Scientist: Our target is a rubrerythrin diiron-binding domain-containing protein from an Acidobacteriota bacterium. Its site mixes greasy helical surface with acidic side chains. How does a 72-residue minibinder cover one while accommodating the other?

The target sequence is MKRHFSSLTGPEALRIAIAIEDRNADTYRQLADLFSHFCPESPTLASTFSELSSTERQHSIALSTRYLERYGTVNAGIAEEDIRDFIEVPRFEVADIVAAIETGSPGSARRIALEIAAAAERSALHYYERLAVVALDPQMKSLYQEFASFEQEHTDWLETELASKYPDLTSPGVPVAKSTTGHD

The starting binder is MSREALIKLLERFFEFLRRRGYTLEEIARQFLFLLREMGISDSEAVEVVREFAKTSSSGSEEFREAFEELVR

In silico complex, binder last:
Amino acid sequence: MKRHFSSLTGPEALRIAIAIEDRNADTYRQLADLFSHFCPESPTLASTFSELSSTERQHSIALSTRYLERYGTVNAGIAEEDIRDFIEVPRFEVADIVAAIETGSPGSARRIALEIAAAAERSALHYYERLAVVALDPQMKSLYQEFASFEQEHTDWLETELASKYPDLTSPGVPVAKSTTGHD
Amino acid sequence: MSREALIKLLERFFEFLRRRGYTLEEIARQFLFLLREMGISDSEAVEVVREFAKTSSSGSEEFREAFEELVR
Repeated sequence: MKRHFSSLTGPEALRIAIAIEDRNADTYRQLADLFSHFCPESPTLASTFSELSSTERQHSIALSTRYLERYGTVNAGIAEEDIRDFIEVPRFEVADIVAAIETGSPGSARRIALEIAAAAERSALHYYERLAVVALDPQMKSLYQEFASFEQEHTDWLETELASKYPDLTSPGVPVAKSTTGHD
Repeated sequence: MSREALIKLLERFFEFLRRRGYTLEEIARQFLFLLREMGISDSEAVEVVREFAKTSSSGSEEFREAFEELVR
């Protein structure tokens, strides 16, 4: 049985949060690099994900700073793989994005990448929301509420972006692009 | 897509994956996924990768062998 969120110590919960932000930053950097390399004629694709990556990196730095201030050198003992016990981690294959670029259109690849980002932001949002509910330390509860607000802002923007450009693919609860390899 | 254009795409794809630390075996798997998604049969994919191995600066005999092992 997986550990319950309420069993996380303060250092463990914050270490996982840092790891989530770093993973998201890395995912967005990979997408930015991919679009820069394979779609240089559409620079807004790369710049969108580069900005998202930079924002997530700033979040990681802010949380790491708070970790040092609050817990000093306390070792949380959380492994990278333990993240999967608490959130869903979105995954993609580089080949799937490249295939969408080459057989579909840059718009199809953009949609797939935005859906990956939305899933990542929604997972982070759920993590912070649940931590904010169970945290006993008022300062930590406030921190997690603040970061839930940041992730909500990102989620809202991504879902609006998907709805305005791909309205038939954003029907409630249907991950159509996830089940296809970038056809659209 | 012409064979020449496909080889150039595969060169860019190979370089991208190598810079990100993929092993030759992992790159070969990504090649197979990409070529299948583009509608290329496995037998044609083998011919394409043989040409890639001979004509591309990114190609090698070791890579060709890794790819053909996957298709086997």

Colleague: We can compare variants with the baseline, the best design so far. Every structure and binding change here is computed, not measured.

Scientist: Binder M1, in a loop, grazes target E102. Does M1R change the binder's hold?

Colleague: Yes, it's predicted to hold better, and becomes the baseline. Arginine also just grazes E102, and binder R19 loses its hydrogen bond to target H37, so the contacts don't explain the gain.

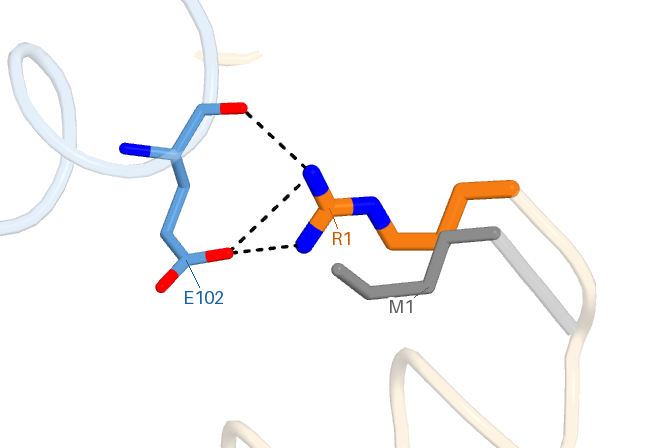
M1R near target E102, with the old side chain gray, the new one orange and target residues blue throughout the close-ups. Throughout, dashed lines are the polar contacts of just the one model drawn; the text counts only contacts that most of the models share.

Scientist: Binder L9 rests against target F38 and E102, and binder L34 against target V98 and A99. Is L9Y with L34R positive, negative or null for affinity?

Colleague: Strongly negative, by prediction. No reliable pose emerges. Charge on a greasy patch may be costly, but tyrosine's bulk could also be responsible.

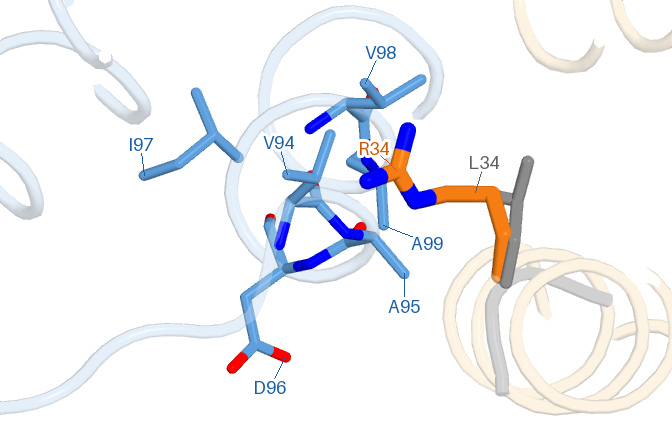
L34R overlaid on the earlier pose, beside target V94 through A99.

Scientist: Binder Q30, in helix 2, hydrogen-bonds to target E93 and the A95 backbone. Is binding lost with Q30E?

Colleague: Yes, predicted binding declines. The backbone bond survives and binder R19 regains its bond, but a carboxylate now faces E93, probably repelling it.

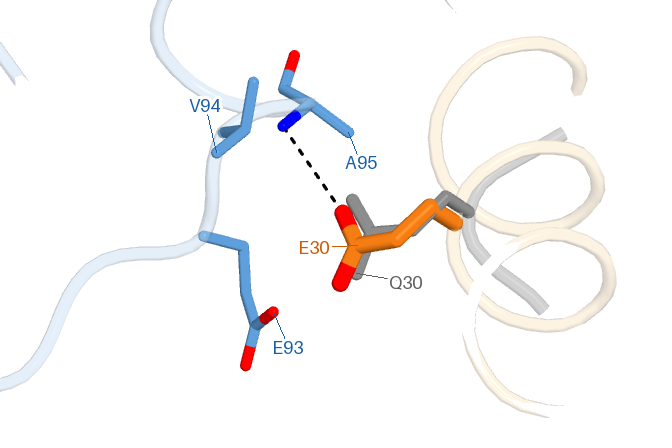
Q30E with target E93, V94 and A95.

Scientist: Binder R12 bonds to target H37's backbone and touches F38; binder R20 touches target Q30 and salt-bridges D33. Is R12I with R20T stronger, weaker or unchanged?

Colleague: Weaker, in the model. Isoleucine keeps only the F38 contact, and threonine hardly reaches target Q30. Either lost polar interaction might matter.

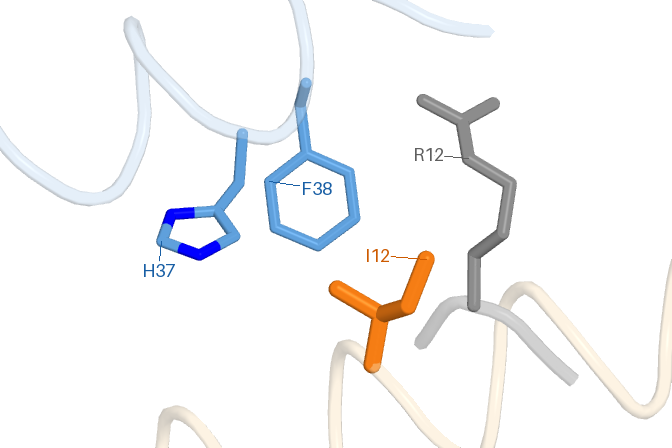
R12I with target H37 and F38.

Scientist: Back to the binder leucines on target F38, E102, V98 and A99. Does L9R with L34I alter the hold?

Colleague: Yes, it's expected to loosen greatly, with no dependable pose. Both variants at this pair suggest a preference for leucine, without showing at which position.

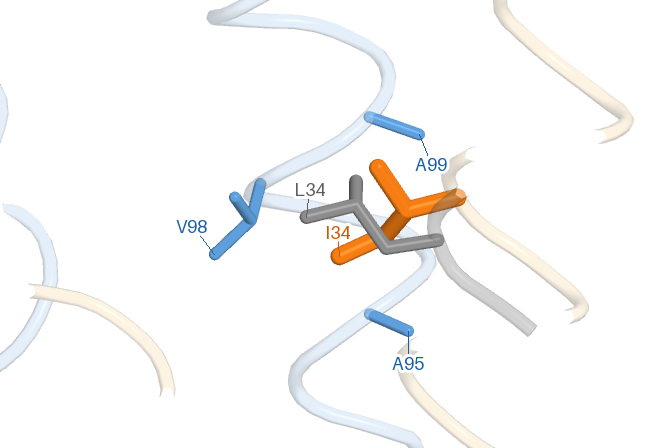
L34I with target A95, V98 and A99.

Scientist: Binder F13 covers target F38, V94, A95 and V98, while binder M38 meets target T103. What is the effect of F13N with M38I?

Colleague: The predicted effect is sharply negative. Asparagine only skims F38 and V98, while isoleucine touches A99 and T103. I suspect the lost hydrophobic cover, though the mutations aren't separated.

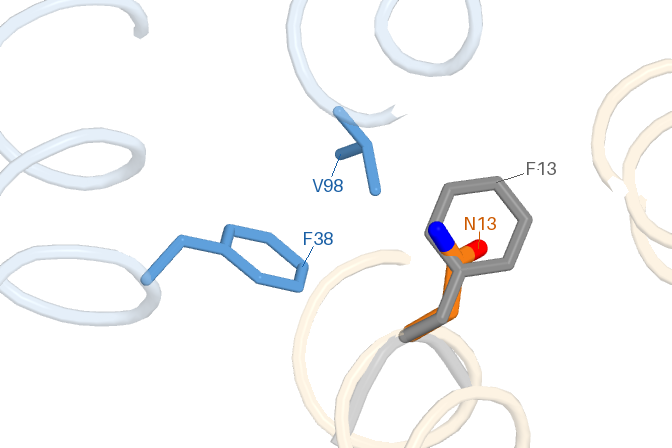
F13N near target F38 and V98, with the old binder overlaid on the new pose.

Scientist: Binder E37 lies against target A99, close to D96. Does E37N cost binding?

Colleague: No, it's predicted to gain, giving a new baseline. Asparagine keeps A99 and hydrogen-bonds to D96. Relieving repulsion between two acids plausibly outweighs binder F33 losing touch with target A95 and D96.

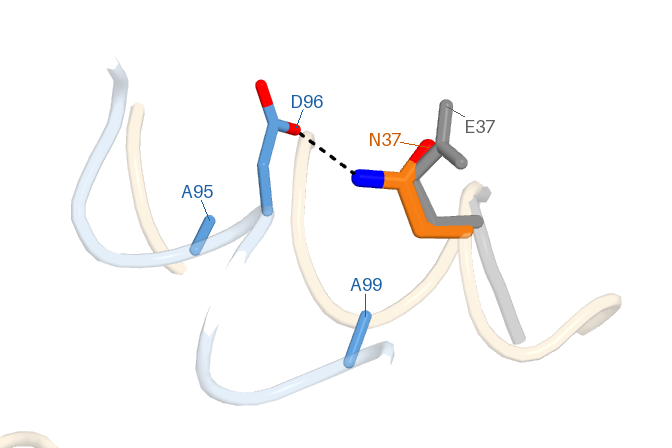
E37N with target A95, D96 and A99.

Scientist: Binder F16, in helix 1, contacts target D33, L34, H37, F38 and V94. Which bin for F16D: stronger, weaker or unchanged?

Colleague: Much weaker, as modelled, with no trustworthy pose. Aspartate likely leaves that surface uncovered while bringing negative charge near D33.

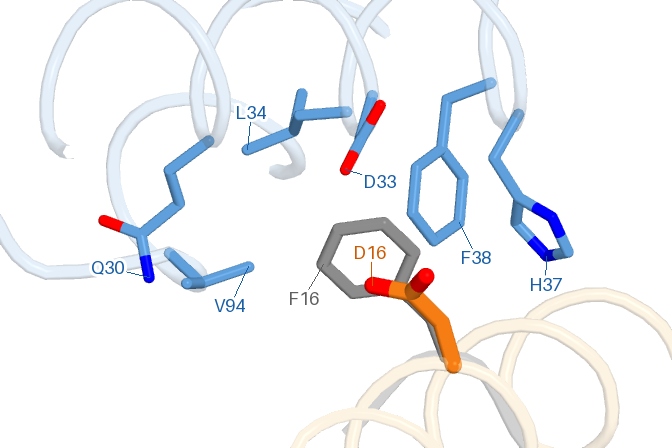
F16D overlaid on the earlier pose, near target Q30, D33, L34, H37, F38 and V94.

Scientist: Does the binder hold differently with Q30M, replacing the amide bonded to target E93 and A95?

Colleague: Yes, its predicted hold drops steeply, and the pose is uncertain. Methionine is similar in size but presumably can't replace those hydrogen bonds.

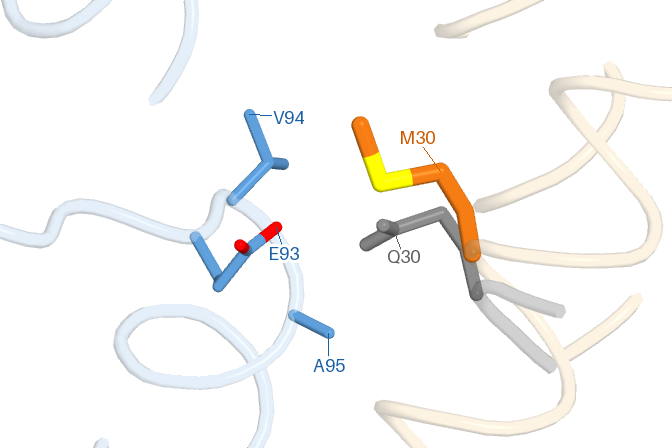
Q30M with target E93, V94 and A95.

Scientist: Binder N37 bonds to target D96 and touches A99. Is N37K positive, negative or null?

Colleague: Essentially null in the prediction, so asparagine stays. Lysine touches both and salt-bridges D96. Perhaps avoiding negative charge matters more here than adding positive charge.

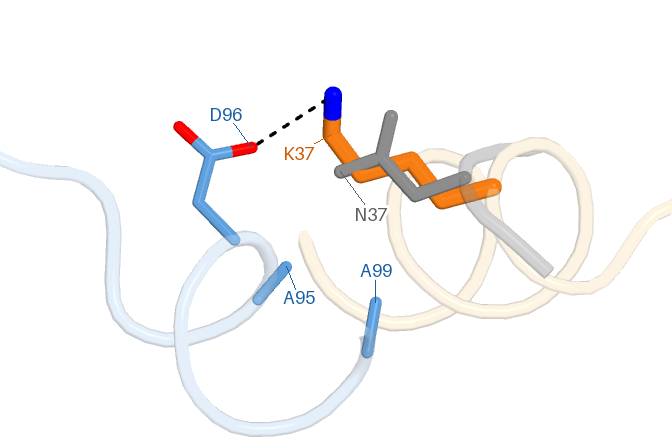
N37K with target A95, D96 and A99.

Scientist: Binder L17 leans on target V94, and binder Q30 bonds to E93 and A95. Is binding lost with L17A plus Q30G?

Colleague: Yes, computed binding falls heavily, without a credible pose. Reduced packing, missing hydrogen bonds or a glycine-loosened helix could each contribute.

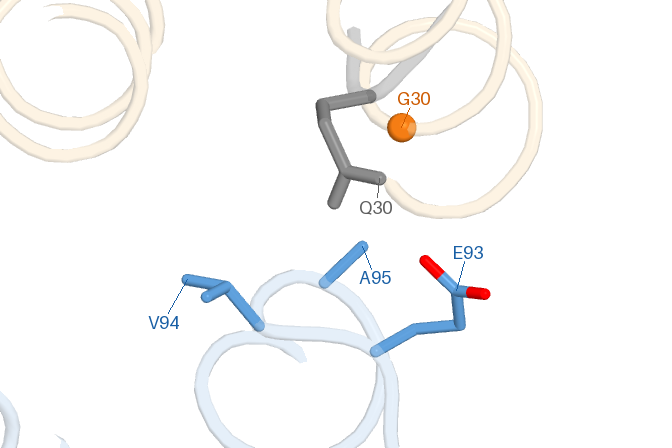
Q30G with target E93, V94 and A95.

Scientist: Binder F13 spans target F38, V94, A95 and V98; binder R20 pairs with target D33. How would you sort F13L with R20Q?

Colleague: As a stronger predicted binder, and the new baseline. Leucine touches only F38, and glutamine brushes target Q30 and D33. However, binder Y22 now bonds to target Q30, and binder Q30 to target V94's backbone. Those bonds may explain the gain, though neither mutation alone gets credit.

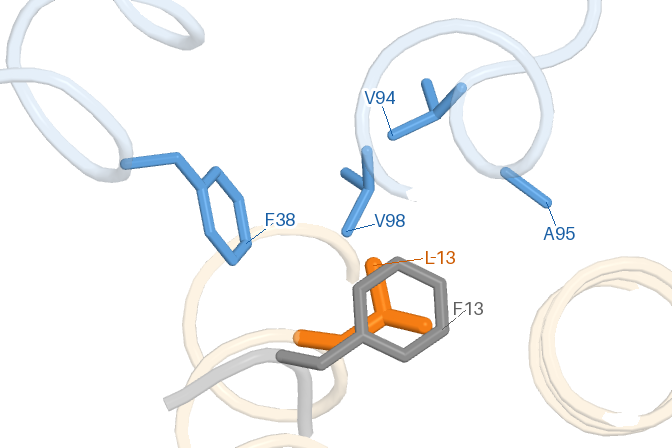
F13L with target F38, V94, A95 and V98.

Scientist: Binder F16 still reaches target D33, L34, H37, F38 and V94. Does F16V change the hold?

Colleague: Yes, it's modelled as far looser. Valine reaches only H37 and F38, probably being too small. Binder Q20 gains a bond to target Q30's backbone, but binder Y22 loses its own bond.

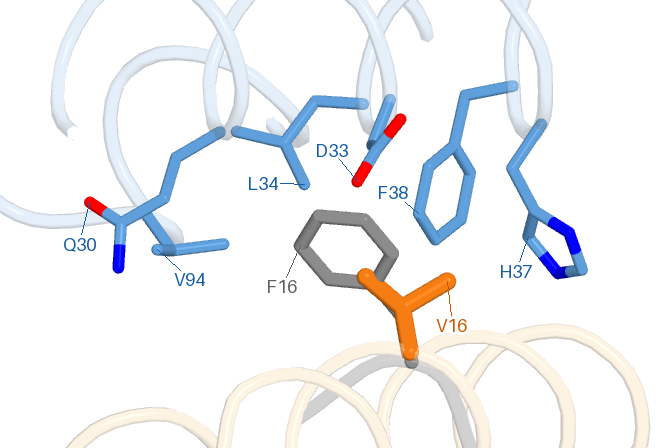
F16V with target Q30, D33, L34, H37, F38 and V94.

Scientist: And the effect of F16M with R19K, replacing that same ring and the arginine bonded to target H37?

Colleague: Strongly negative for predicted affinity. Methionine touches just target L34 and F38, lysine makes no lasting contact, and binder R12 loses its bond to H37's backbone. The weakened grip around H37 may contribute.

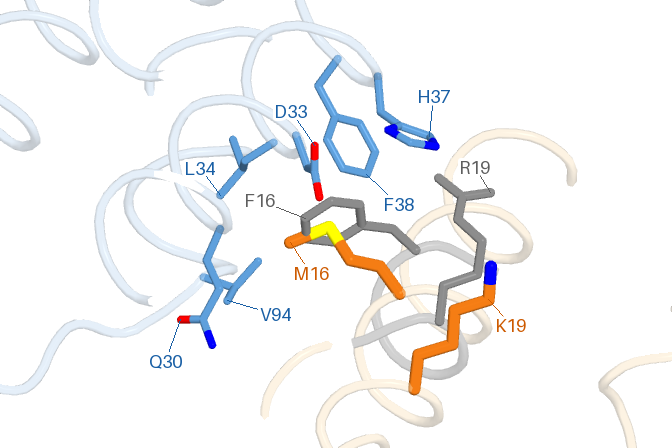
F16M and R19K with target Q30, D33, L34, H37, F38 and V94.

Scientist: Binder L34 sits on target V98 and A99. Does binding suffer with L34G?

Colleague: Yes, the expected decline is large. Glycine scarcely meets A95 and A99, and binder M38 replaces N37 against A99. Leucine likely supplies both hydrophobic cover and helix stability.

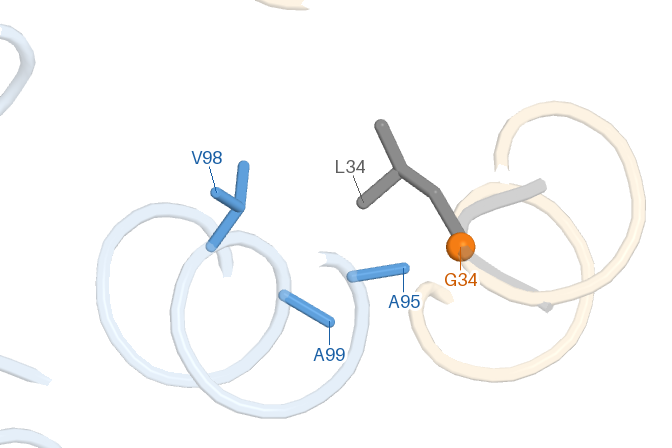
L34G with target A95, V98 and A99.

Scientist: Binder R29 salt-bridges target E93, and F16 covers the patch around target F38. Which bin for F16M with R29N?

Colleague: Far weaker, by prediction. Methionine keeps target L34, H37, F38 and V94, but asparagine loses E93, and neighboring contacts shift. Both methionine variants carry a second mutation, so the ring's advantage over methionine remains an inference.

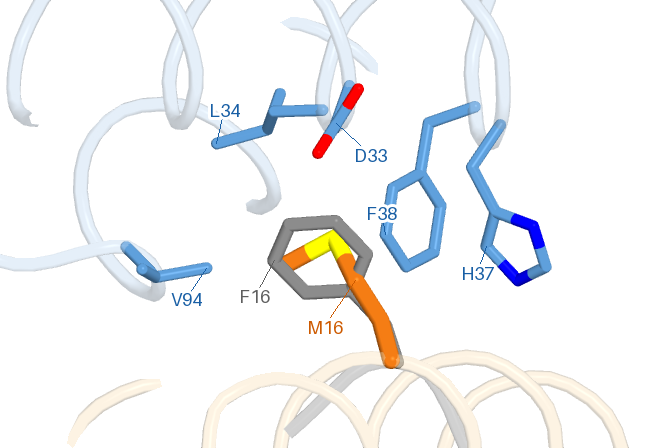
F16M near target D33, L34, H37, F38 and V94, with the old binder overlaid on the new pose.

Scientist: Binder F33 touches target E93, while binder A45, in helix 3, has no stable target contact. Does F33I with A45G hold differently?

Colleague: Yes, it's predicted to hold better, and is carried forward. Isoleucine touches E93 and A95, perhaps fitting more snugly. Glycine makes no lasting contact, but I can't exclude an indirect contribution.

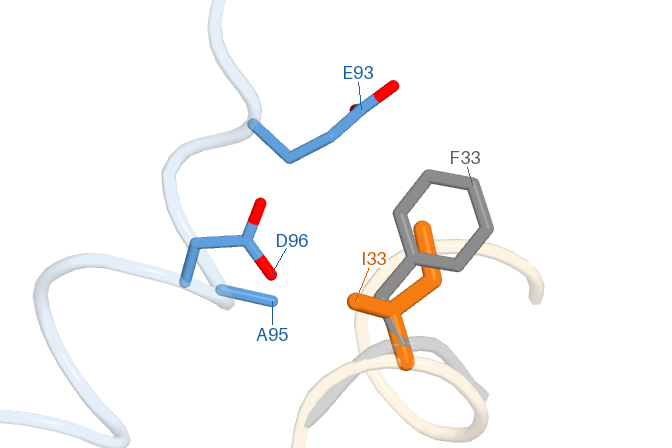
F33I near target E93, A95 and D96, with the old binder overlaid on the new pose.

Scientist: Binder V48, also in helix 3, makes no steady contact either. Is V48I positive, negative or null?

Colleague: About null, as computed, so valine stays. Isoleucine likewise stays off the target, which probably explains it.

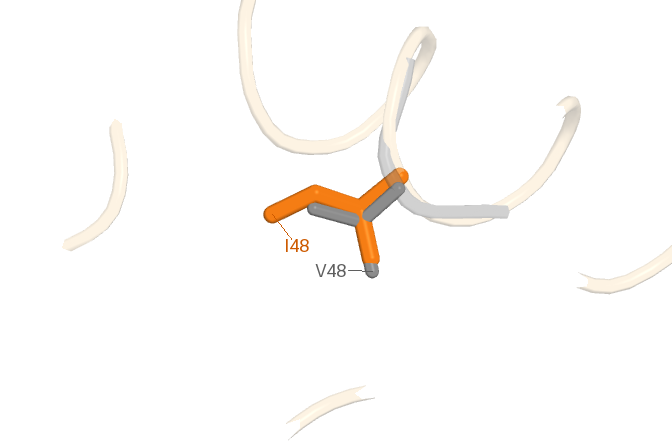
V48I, with no target residue close enough to draw.

Scientist: Which design is best overall?

Colleague: The one carrying M1R, F13L, R20Q, F33I, E37N and A45G. It has a confidently modelled interface and far better predicted binding than the start.

Its sequence is RSREALIKLLERLFEFLRRQGYTLEEIARQFLILLRNMGISDSEGVEVVREFAKTSSSGSEEFREAFEELVR

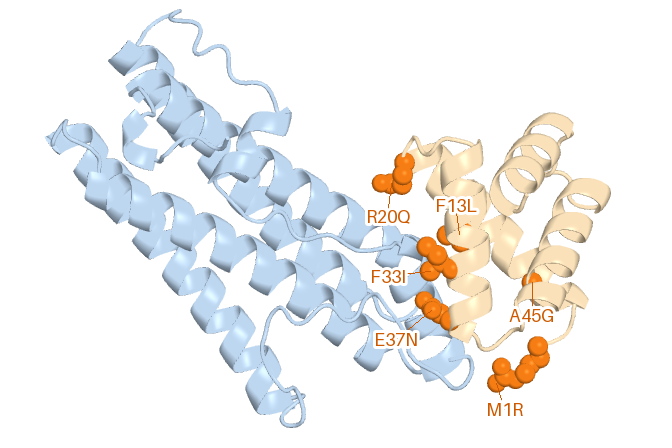
The final complex, with the target pale blue, the binder pale orange and side chains differing from the start as orange spheres.

Scientist: So what does this target want?

Colleague: The predictions favor hydrophobic cover bordered by hydrogen bonds. On the binder, keep aromatic F16 over target L34, H37, F38 and V94, and L34 against target V98 and A99. Binder Q30 supplies an amide for target E93 and the nearby backbone, while asparagine or lysine at binder 37 suits target D96.

With less certainty, since they change only in pairs, they favor binder leucines at 9, 13 and 17, isoleucine at 33, methionine at 38, and arginines at 12, 19 and 29. Avoid acids facing target E93 or D96, a nonpolar replacement for binder Q30, and shrinking binder F16 or L34.